# Reading a nanobody interface with a HigA antidote protein

The starting design is a 125-residue nanobody that sits mainly against the N-terminal loop and first helix of its target, a HigA family addiction module antidote protein from Oxalobacteraceae. All structures here are predicted, and every binding outcome is computed from them rather than measured.

Target sequence: MITMHPGEYLSEVYLEPLGMTQSDLAKRLQVDKSSVSRVISGKADLSAEMAVRLSNVFDLSAEAWMEMQATHSLMLARKSFAVVKLFRTQR

Starting nanobody: QVQLQESGGGLVQPGGSLRLSCAASGFTFSKAWMSWVRQAPGEGREWVSYILRSSGKTYYADSVKGRFTIARDNVKNTLYLLMDSLKSDDTAVYYCARLTPWNLKDFGNEEGVVWGQGTQVTVSS

Folding the sequences together gives this model.
Amino acid sequence: MITMHPGEYLSEVYLEPLGMTQSDLAKRLQVDKSSVSRVISGKADLSAEMAVRLSNVFDLSAEAWMEMQATHSLMLARKSFAVVKLFRTQR
Amino acid sequence: QVQLQESGGGLVQPGGSLRLSCAASGFTFSKAWMSWVRQAPGEGREWVSYILRSSGKTYYADSVKGRFTIARDNVKNTLYLLMDSLKSDDTAVYYCARLTPWNLKDFGNEEGVVWGQGTQVTVSS
């Protein structure tokens, strides 16, 4: 399954088409530019607080931002599944 | 009038190579997120690869990573899929697709996706 990190979605769908810089976005969100930069680069997960702030600037709900982050995080976790099961599966 | 036309499919032996092309018309190709999707007989659609419009970054399903390369030529309005080291599991109809923001947010949401007619790739010894 293919997913996109919310930071890349933010950059591709909103920032680039609108000609908005990361600095412009940080001002609108009332956060440090470093917080925006880390989310866009994929170095930081998109937090619930950031999702709410983004929903006040753009036309995507906080819930949609969080769903995107969750889907991406789960995709990455499934690739690194190495835990030996403690119990028999019912499958 | 938006149209996507795939070509380059065919019969190939395991270990072989193919190059798929997708000619696009009726929209501004350079401003589109583009993808390849495949469907094997009796199976659902599998997202194979996509390429972003702004950064040009490419993404691949784990099943094809290292073997397939997506590329775009914004001058010729053409999307490519270069397939190397083909396996029998790669046998499918391959579709070119134009993505939407909804689709990028959730690849299970195909609302507004524009599809080509598909080209058959068969890998058989």

Numbering runs sequentially along each chain, without an antibody scheme. The binder's CDR2 and Trp33 of CDR1 surround target Glu12, which forms an acidic helix face with Glu8 and Glu16. CDR3 covers a more hydrophobic target patch that includes Ile2, Met4, Tyr9, Val13, Leu60 and Met68. Each step mutates the reference, meaning the best binder so far, and is compared with it.

## 1. Ser54Tyr and Tyr59His

In CDR2, Ser54 hydrogen-bonds to target Glu16 and, through its backbone, Glu12. Binder Tyr59 touches and hydrogen-bonds to target Glu8. After Ser54Tyr and Tyr59His, does binding go down?

Prediction: No, it goes up, and this variant becomes the reference. Tyr54 keeps the backbone bond and lies across target Glu12, Glu16 and Pro17, while His59 still bonds to target Glu8. The broad ring at 54 may bury more of the helix, though this step cannot separate the two mutations.

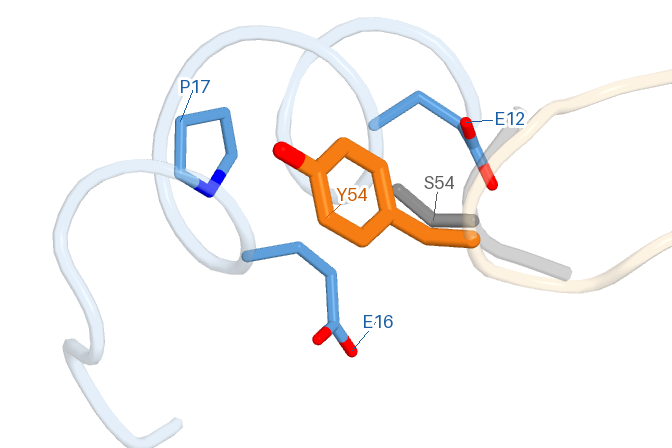
Ser54Tyr beside target Glu12, Glu16 and Pro17, with the old side chain gray, the new one orange and target residues blue. Only one of the repeated predictions is pictured each time, with dashes for its possible hydrogen bonds; the text goes by what most predictions agree on, which may be fewer bonds.

## 2. Val113Ala

Val113 in CDR3 has no steady contact with the target. What does Val113Ala do to binding?

Prediction: It leaves binding about unchanged, and the reference stays. Alanine makes no lasting contact either, so this position probably lies outside the interface.

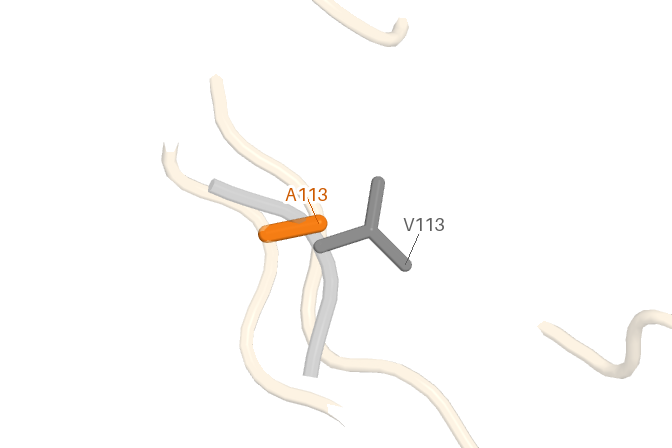
Val113Ala, with no target residue near enough to draw.

## 3. Tyr50Thr

Tyr50 in CDR2 rests against target Ile2 and Met4 and hydrogen-bonds to the backbone of Thr3. Would Tyr50Thr hurt how the binder sticks?

Prediction: No, it likely has no real effect, and Tyr50 stays. Threonine loses those contacts, but binder Asp106 reaches target Met1, and binder Phe107 gains a backbone bond with target Ile2 and contact with Met4. CDR3 may be compensating.

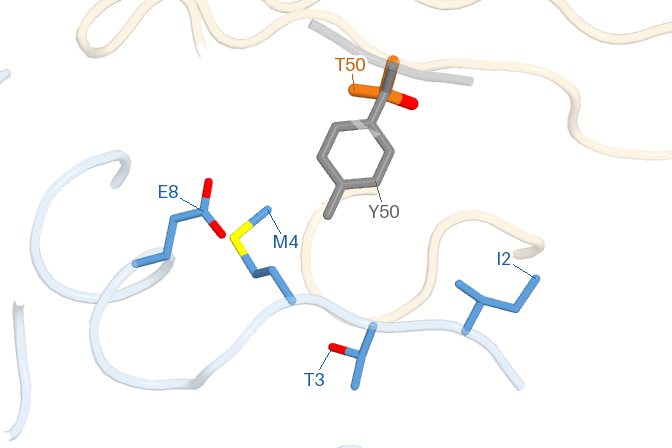
Tyr50Thr with target Ile2, Thr3, Met4 and Glu8.

## 4. Tyr50Gln and Arg53His

Tyr50 holds the target's N-terminal loop, and Arg53 in CDR2 bonds through its backbone to target Glu12. Does binding fall after Tyr50Gln and Arg53His?

Prediction: Yes, it falls sharply. The variant cannot be placed reliably on the target, so contacts cannot explain the loss or assign it to either mutation.

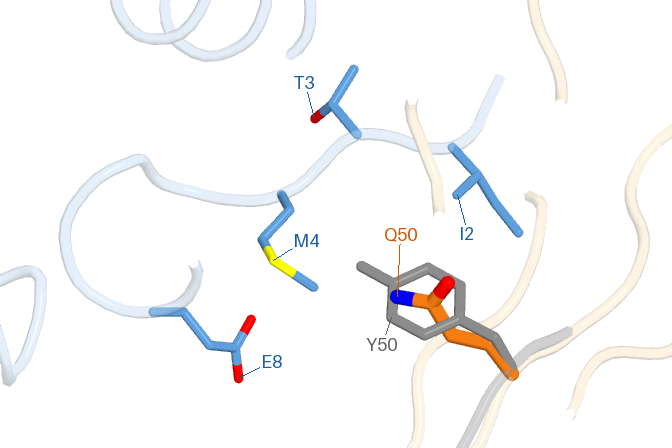
Tyr50Gln, laid onto the earlier design's pose, with target Ile2, Thr3, Met4 and Glu8.

## 5. His59Tyr

Binder His59 hydrogen-bonds to target Glu8. How does His59Tyr, which restores the starting residue, affect binding?

Prediction: Binding stays about level, and the reference keeps His59. Tyrosine only grazes target Ile2 and Glu8. This variant differs from the start only by Ser54Tyr, which points to that mutation as the source of the gain in step 1.

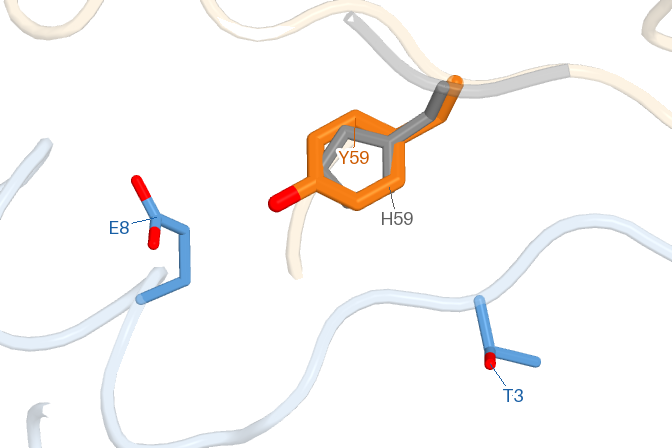
His59Tyr with target Thr3 and Glu8.

## 6. Tyr54Arg and Phe107Leu

Tyr54 covers target Glu12, Glu16 and Pro17, while Phe107 in CDR3 leans on target Ile2 and Thr3. Would Tyr54Arg with Phe107Leu hurt binding?

Prediction: Yes, the pair is expected to hurt. Arg54 forms a salt bridge with target Glu16 but gives up Glu12 and Pro17, and Leu107 touches only target Ile2. Pairing charges with the acidic helix apparently does not repay the lost packing and hydrogen bonds.

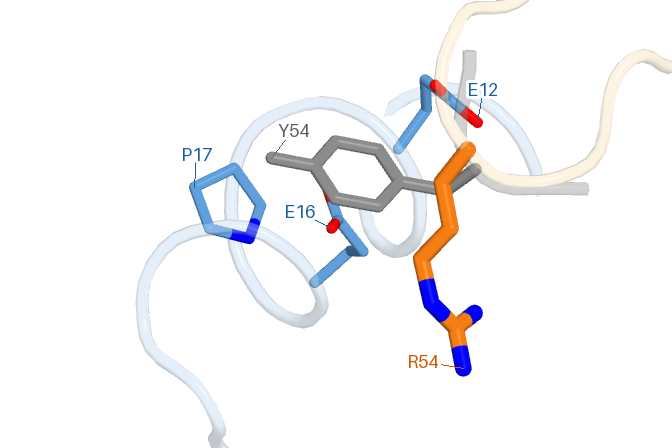
Tyr54Arg with target Glu12, Glu16 and Pro17.

## 7. Tyr54Leu, Pro101Leu and Phe107Tyr

Tyr54 lies on the target's first helix and Phe107 on its N-terminal loop. Pro101 in CDR3 touches target Val13 and bonds through its backbone to Tyr9. After Tyr54Leu, Pro101Leu and Phe107Tyr, does binding drop?

Prediction: Yes, it drops a great deal. No dependable pose emerges, and with three contact points altered together, the cause remains open.

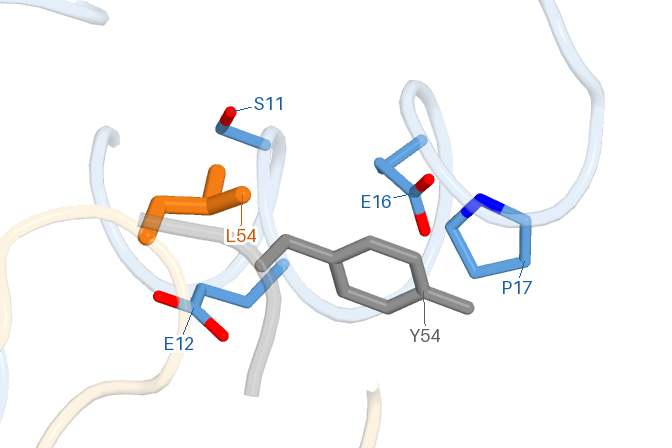
Tyr54Leu with target Ser11, Glu12, Glu16 and Pro17.

## 8. Arg53Val

In the reference, Arg53 contributes only a backbone hydrogen bond to target Glu12. What does Arg53Val do to binding?

Prediction: It enhances binding, and Val53 joins the reference. The backbone bond persists and binder Ser55 loses a side-chain bond to target Glu12, so the contacts do not explain the gain. A compact, branched side chain may steady CDR2.

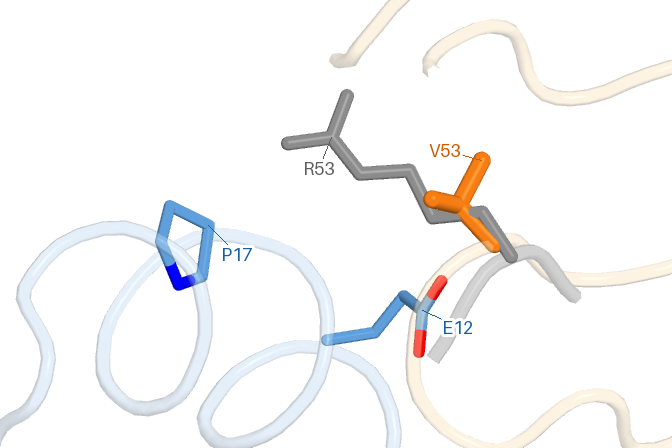
Arg53Val with target Glu12 and Pro17.

## 9. Tyr54Ser and Lys105Phe

Tyr54 spans target Glu12, Glu16 and Pro17, and Lys105 in CDR3 lies along target Tyr9, Leu60 and Met68. Would Tyr54Ser with Lys105Phe weaken the binder's hold?

Prediction: Yes, it should weaken it greatly. Ser54 keeps its backbone bond but packs only against target Glu16. Phe105 retains lysine's partners and adds target Ala64. Losing the ring at 54 probably contributes, given steps 1 and 5, but Phe105 may carry its own cost.

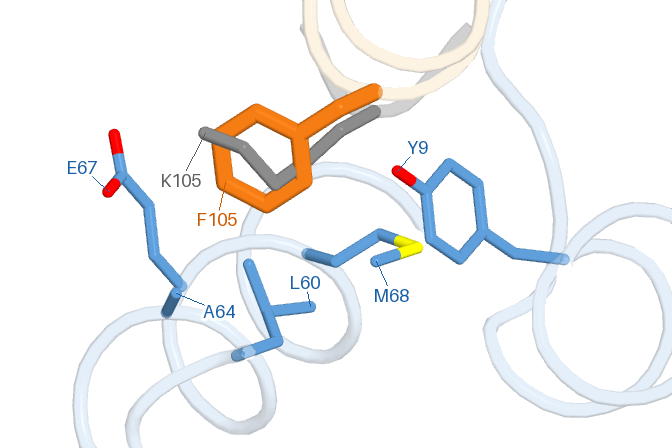
Lys105Phe with target Tyr9, Leu60, Ala64, Glu67 and Met68.

## 10. Pro101Leu and Leu104Tyr

Within CDR3, Pro101 meets target Tyr9 and Val13, and Leu104 nestles against target Met4 and Tyr9. Does binding decrease after Pro101Leu and Leu104Tyr?

Prediction: Yes, it decreases. Leu101 keeps proline's contacts, while Tyr104 trades target Met4 for Met68. The binder shifts, and its Lys105 leaves target Tyr9 and Leu60 while gaining a salt bridge with Glu67. The added bulk may push CDR3 out of its seat.

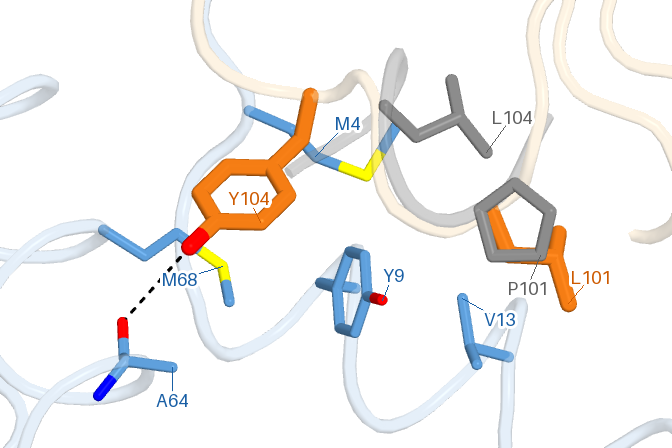
Leu104Tyr and Pro101Leu with target Met4, Tyr9, Val13, Ala64 and Met68.

## 11. Leu104Ile, Lys105Phe and Phe107Trp

Leu104 and Lys105 share target Tyr9 and between them reach Met4, Leu60 and Met68. Binder Phe107 touches target Ile2 and Thr3. What do Leu104Ile, Lys105Phe and Phe107Trp do to binding?

Prediction: They impair it. Ile104 keeps only target Met4, Phe105 sits on target Ala64, Glu67 and Met68, and Trp107 moves to target Met1. None of them touches target Tyr9, and binder Trp33 loses its bond to target Glu12. Shape seems to matter here as well as hydrophobicity.

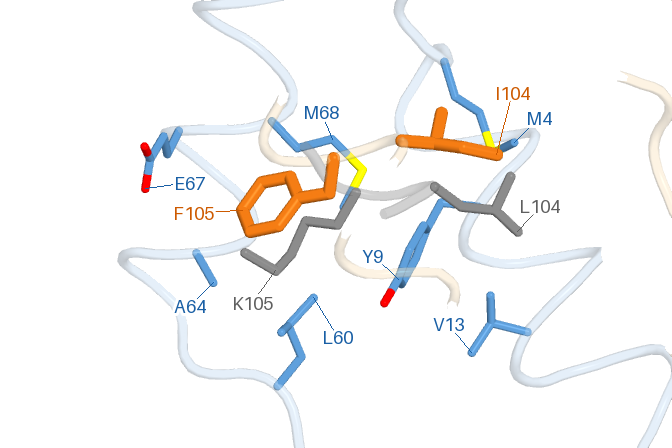
Lys105Phe and Leu104Ile with target Met4, Tyr9, Val13, Leu60, Ala64, Glu67 and Met68.

## 12. Tyr54Phe and Pro101Trp

Tyr54 rests on target Glu12, Glu16 and Pro17, and Pro101 contacts target Tyr9 and Val13. Would Tyr54Phe with Pro101Trp hurt binding?

Prediction: No, little change is expected, and neither mutation is carried forward. Both new residues reproduce the old contacts. This suggests that the ring at 54 matters more than its hydroxyl, and that position 101 can make its backbone bond while carrying a large side chain.

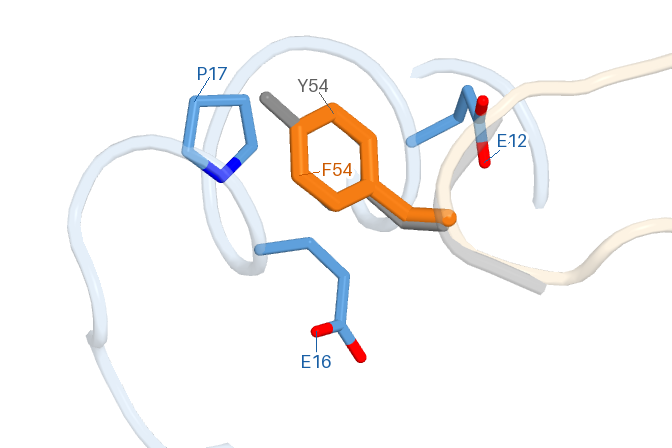
Tyr54Phe with target Glu12, Glu16 and Pro17.

## 13. Tyr50Met, Ser55Asn and His59Arg

In CDR2, Tyr50 grips the target's N-terminal loop, the Ser55 backbone bonds to target Glu12, and His59 bonds to target Glu8. After Tyr50Met, Ser55Asn and His59Arg, does binding go down?

Prediction: Yes, by a wide margin. The binder has no trustworthy placement. Disturbing three hydrogen-bonding positions together may unsettle CDR2, but no single mutation can be blamed.

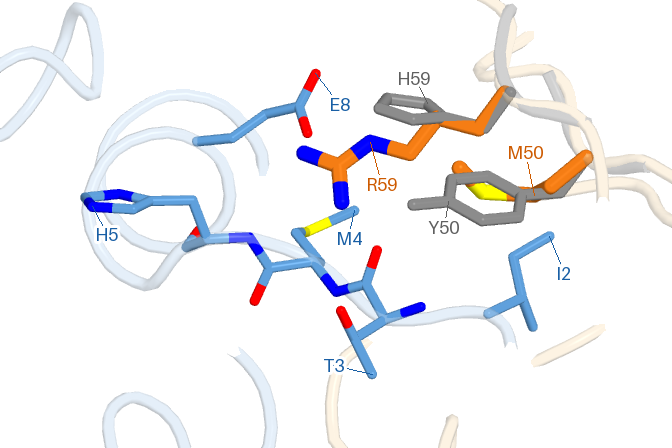
Tyr50Met and His59Arg, laid onto the earlier design's pose, with target Ile2, Thr3, Met4, His5 and Glu8.

## 14. Tyr54Met and Pro101Val

Tyr54 and Pro101 both lie against the target's first helix, bonding through their backbones to its Glu12 and Tyr9, respectively. How do Tyr54Met and Pro101Val affect binding?

Prediction: They impair it severely, leaving the pose too uncertain to interpret. Step 12 tolerates aromatic residues at these same positions, so flexible methionine may be a poor substitute for a ring, or branched valine may distort CDR3.

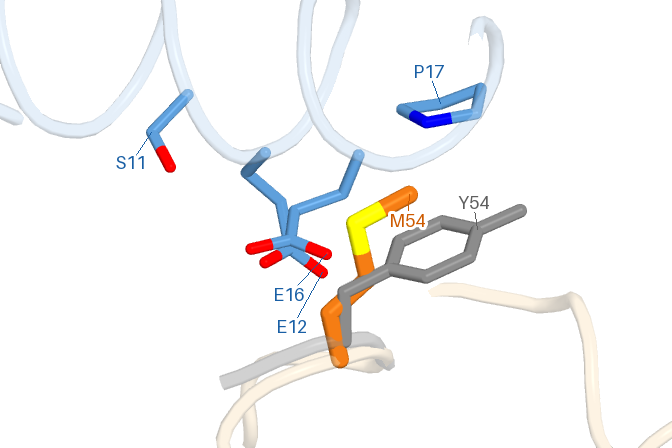
Tyr54Met, laid onto the earlier design's pose, with target Ser11, Glu12, Glu16 and Pro17.

## 15. Tyr54Phe, Leu104Phe and Phe107Gly

Tyr54 covers the target's acidic helix, Leu104 touches target Met4 and Tyr9, and Phe107 meets target Ile2 and Thr3. Would Tyr54Phe, Leu104Phe and Phe107Gly hurt how the binder sticks?

Prediction: Yes, they are expected to hurt. Phe54 preserves tyrosine's contacts and Phe104 adds target Ile2 and Thr3, but Gly107 only brushes the target. Binder Trp33 also loses its bond to target Glu12. Since Phe54 is tolerated in step 12, the CDR3 mutations are the likelier cause.

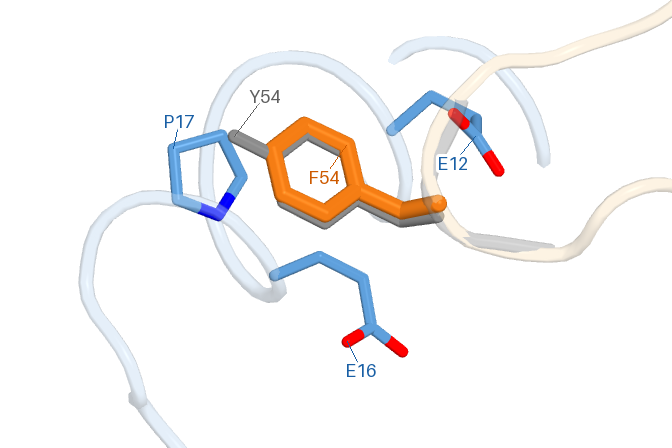
Tyr54Phe beside target Glu12, Glu16 and Pro17.

## 16. Val53Ser and Tyr54Ala

The backbones of Val53 and Tyr54 both bond to target Glu12, and the ring also reaches target Glu16 and Pro17. Does binding decline after Val53Ser and Tyr54Ala?

Prediction: Yes, it declines steeply, and no convincing pose is found. The pair removes two side chains favored in earlier steps, plausibly costing both helix coverage and loop stability.

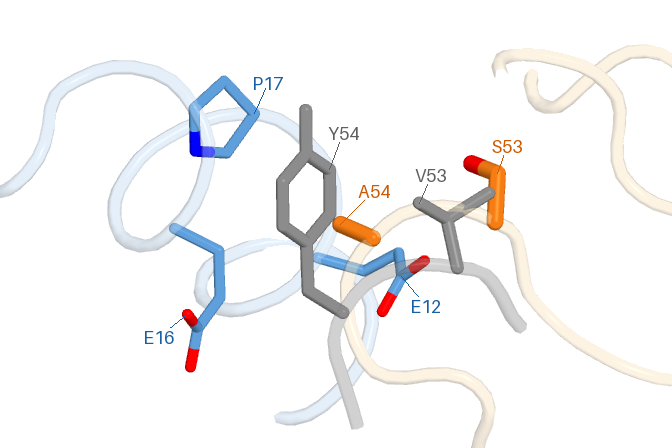
Tyr54Ala and Val53Ser with target Glu12, Glu16 and Pro17.

## 17. Leu52His and Val53His

Leu52 in CDR2 fits among target Met4, Glu8 and Glu12, while the Val53 backbone bonds to that same Glu12. What do Leu52His and Val53His do to binding?

Prediction: They impair it greatly. Without a reliable pose, the new contacts are unknown. A polar ring may fit poorly in leucine's place, though His53 also appears in the large loss of step 4.

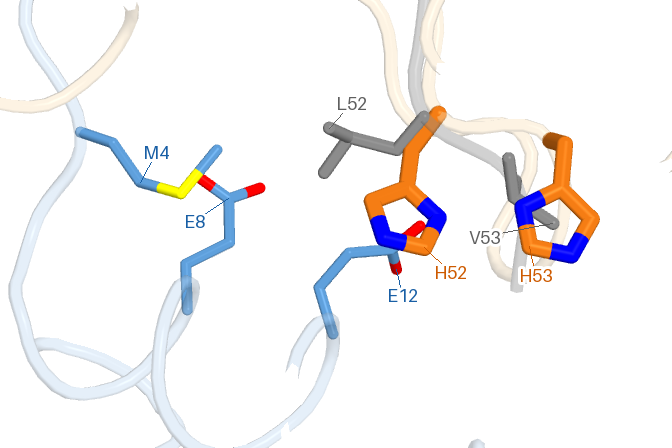
Leu52His and Val53His, laid onto the earlier design's pose, with target Met4, Glu8 and Glu12.

## 18. Tyr50Ile, His59Tyr and Lys105Arg

Tyr50 contacts target Ile2, Thr3 and Met4, His59 bonds to target Glu8, and Lys105 lies on target Tyr9, Leu60 and Met68. Would Tyr50Ile, His59Tyr and Lys105Arg hurt binding?

Prediction: No, they should actually help, and all three enter the reference. Ile50 touches target Ile2, Tyr59 packs against target Ile2 and Met4 while bonding to Glu8, and Arg105 keeps lysine's partners. His59Tyr alone is neutral in step 5, so a smaller residue at 50 may give its ring room, though the gain belongs to the set.

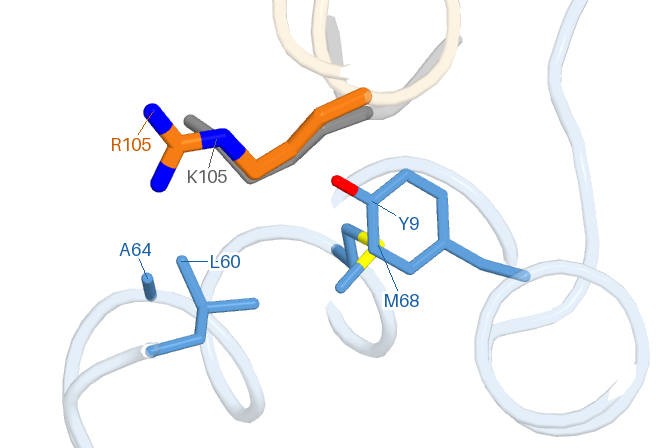
Lys105Arg with target Tyr9, Leu60, Ala64 and Met68.

## 19. Ile50Lys and Phe107Ile

Ile50 and Phe107 both touch target Ile2, and Phe107 also reaches target Thr3. After Ile50Lys and Phe107Ile, does binding go down?

Prediction: Yes, it goes down sharply. The binder shifts, and neither new residue keeps a steady contact. A charge beside a hydrophobic patch, combined with the loss of a ring, probably releases the target's N-terminal loop.

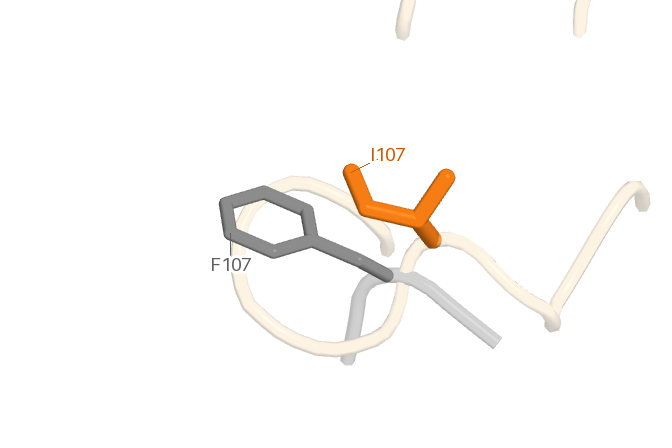
Phe107Ile, with the old binder laid onto the new pose and no target residue near enough to draw.

## What the predictions favor

The best design is the reference from step 18: QVQLQESGGGLVQPGGSLRLSCAASGFTFSKAWMSWVRQAPGEGREWVSIILVYSGKTYYADSVKGRFTIARDNVKNTLYLLMDSLKSDDTAVYYCARLTPWNLRDFGNEEGVVWGQGTQVTVSS

It carries Tyr50Ile, Arg53Val, Ser54Tyr and Lys105Arg, with position 59 back at tyrosine. Its predicted binding is far better than that of the start, and its interface is modelled with moderate confidence.

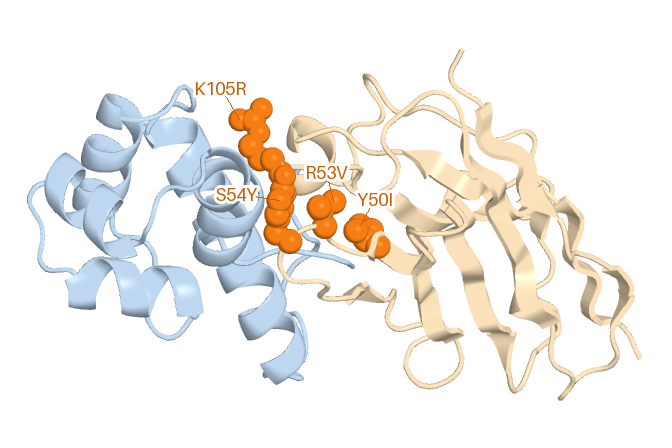
The whole final complex, with the target pale blue, the binder pale orange and side chains that differ from the start as orange spheres.

On the target's acidic helix, the predictions favor packing and hydrogen bonds. Binder Trp33 and the backbone of positions 53 to 55 hold target Glu12, while binder Ser55, Lys57 and Tyr59 engage target Glu8. The best-supported choices are an aromatic ring at 54 and valine at 53, with hydrophobic Leu52 retained beside them. Elsewhere, framework Asp62 keeps a salt bridge with target Lys79.

On the hydrophobic patch, they favor binder Ile50, Tyr59 and Phe107 around target Ile2, and binder Pro101, Leu104 and a long lysine or arginine at 105 around target Tyr9.

They disfavor variants that lose the ring at 54, replace Leu104 or Phe107, or carry phenylalanine at 105, lysine at 50 or histidine at 52 or 53. Most of these cautions come from combined mutations, so they are firmer for the combinations than for any one residue.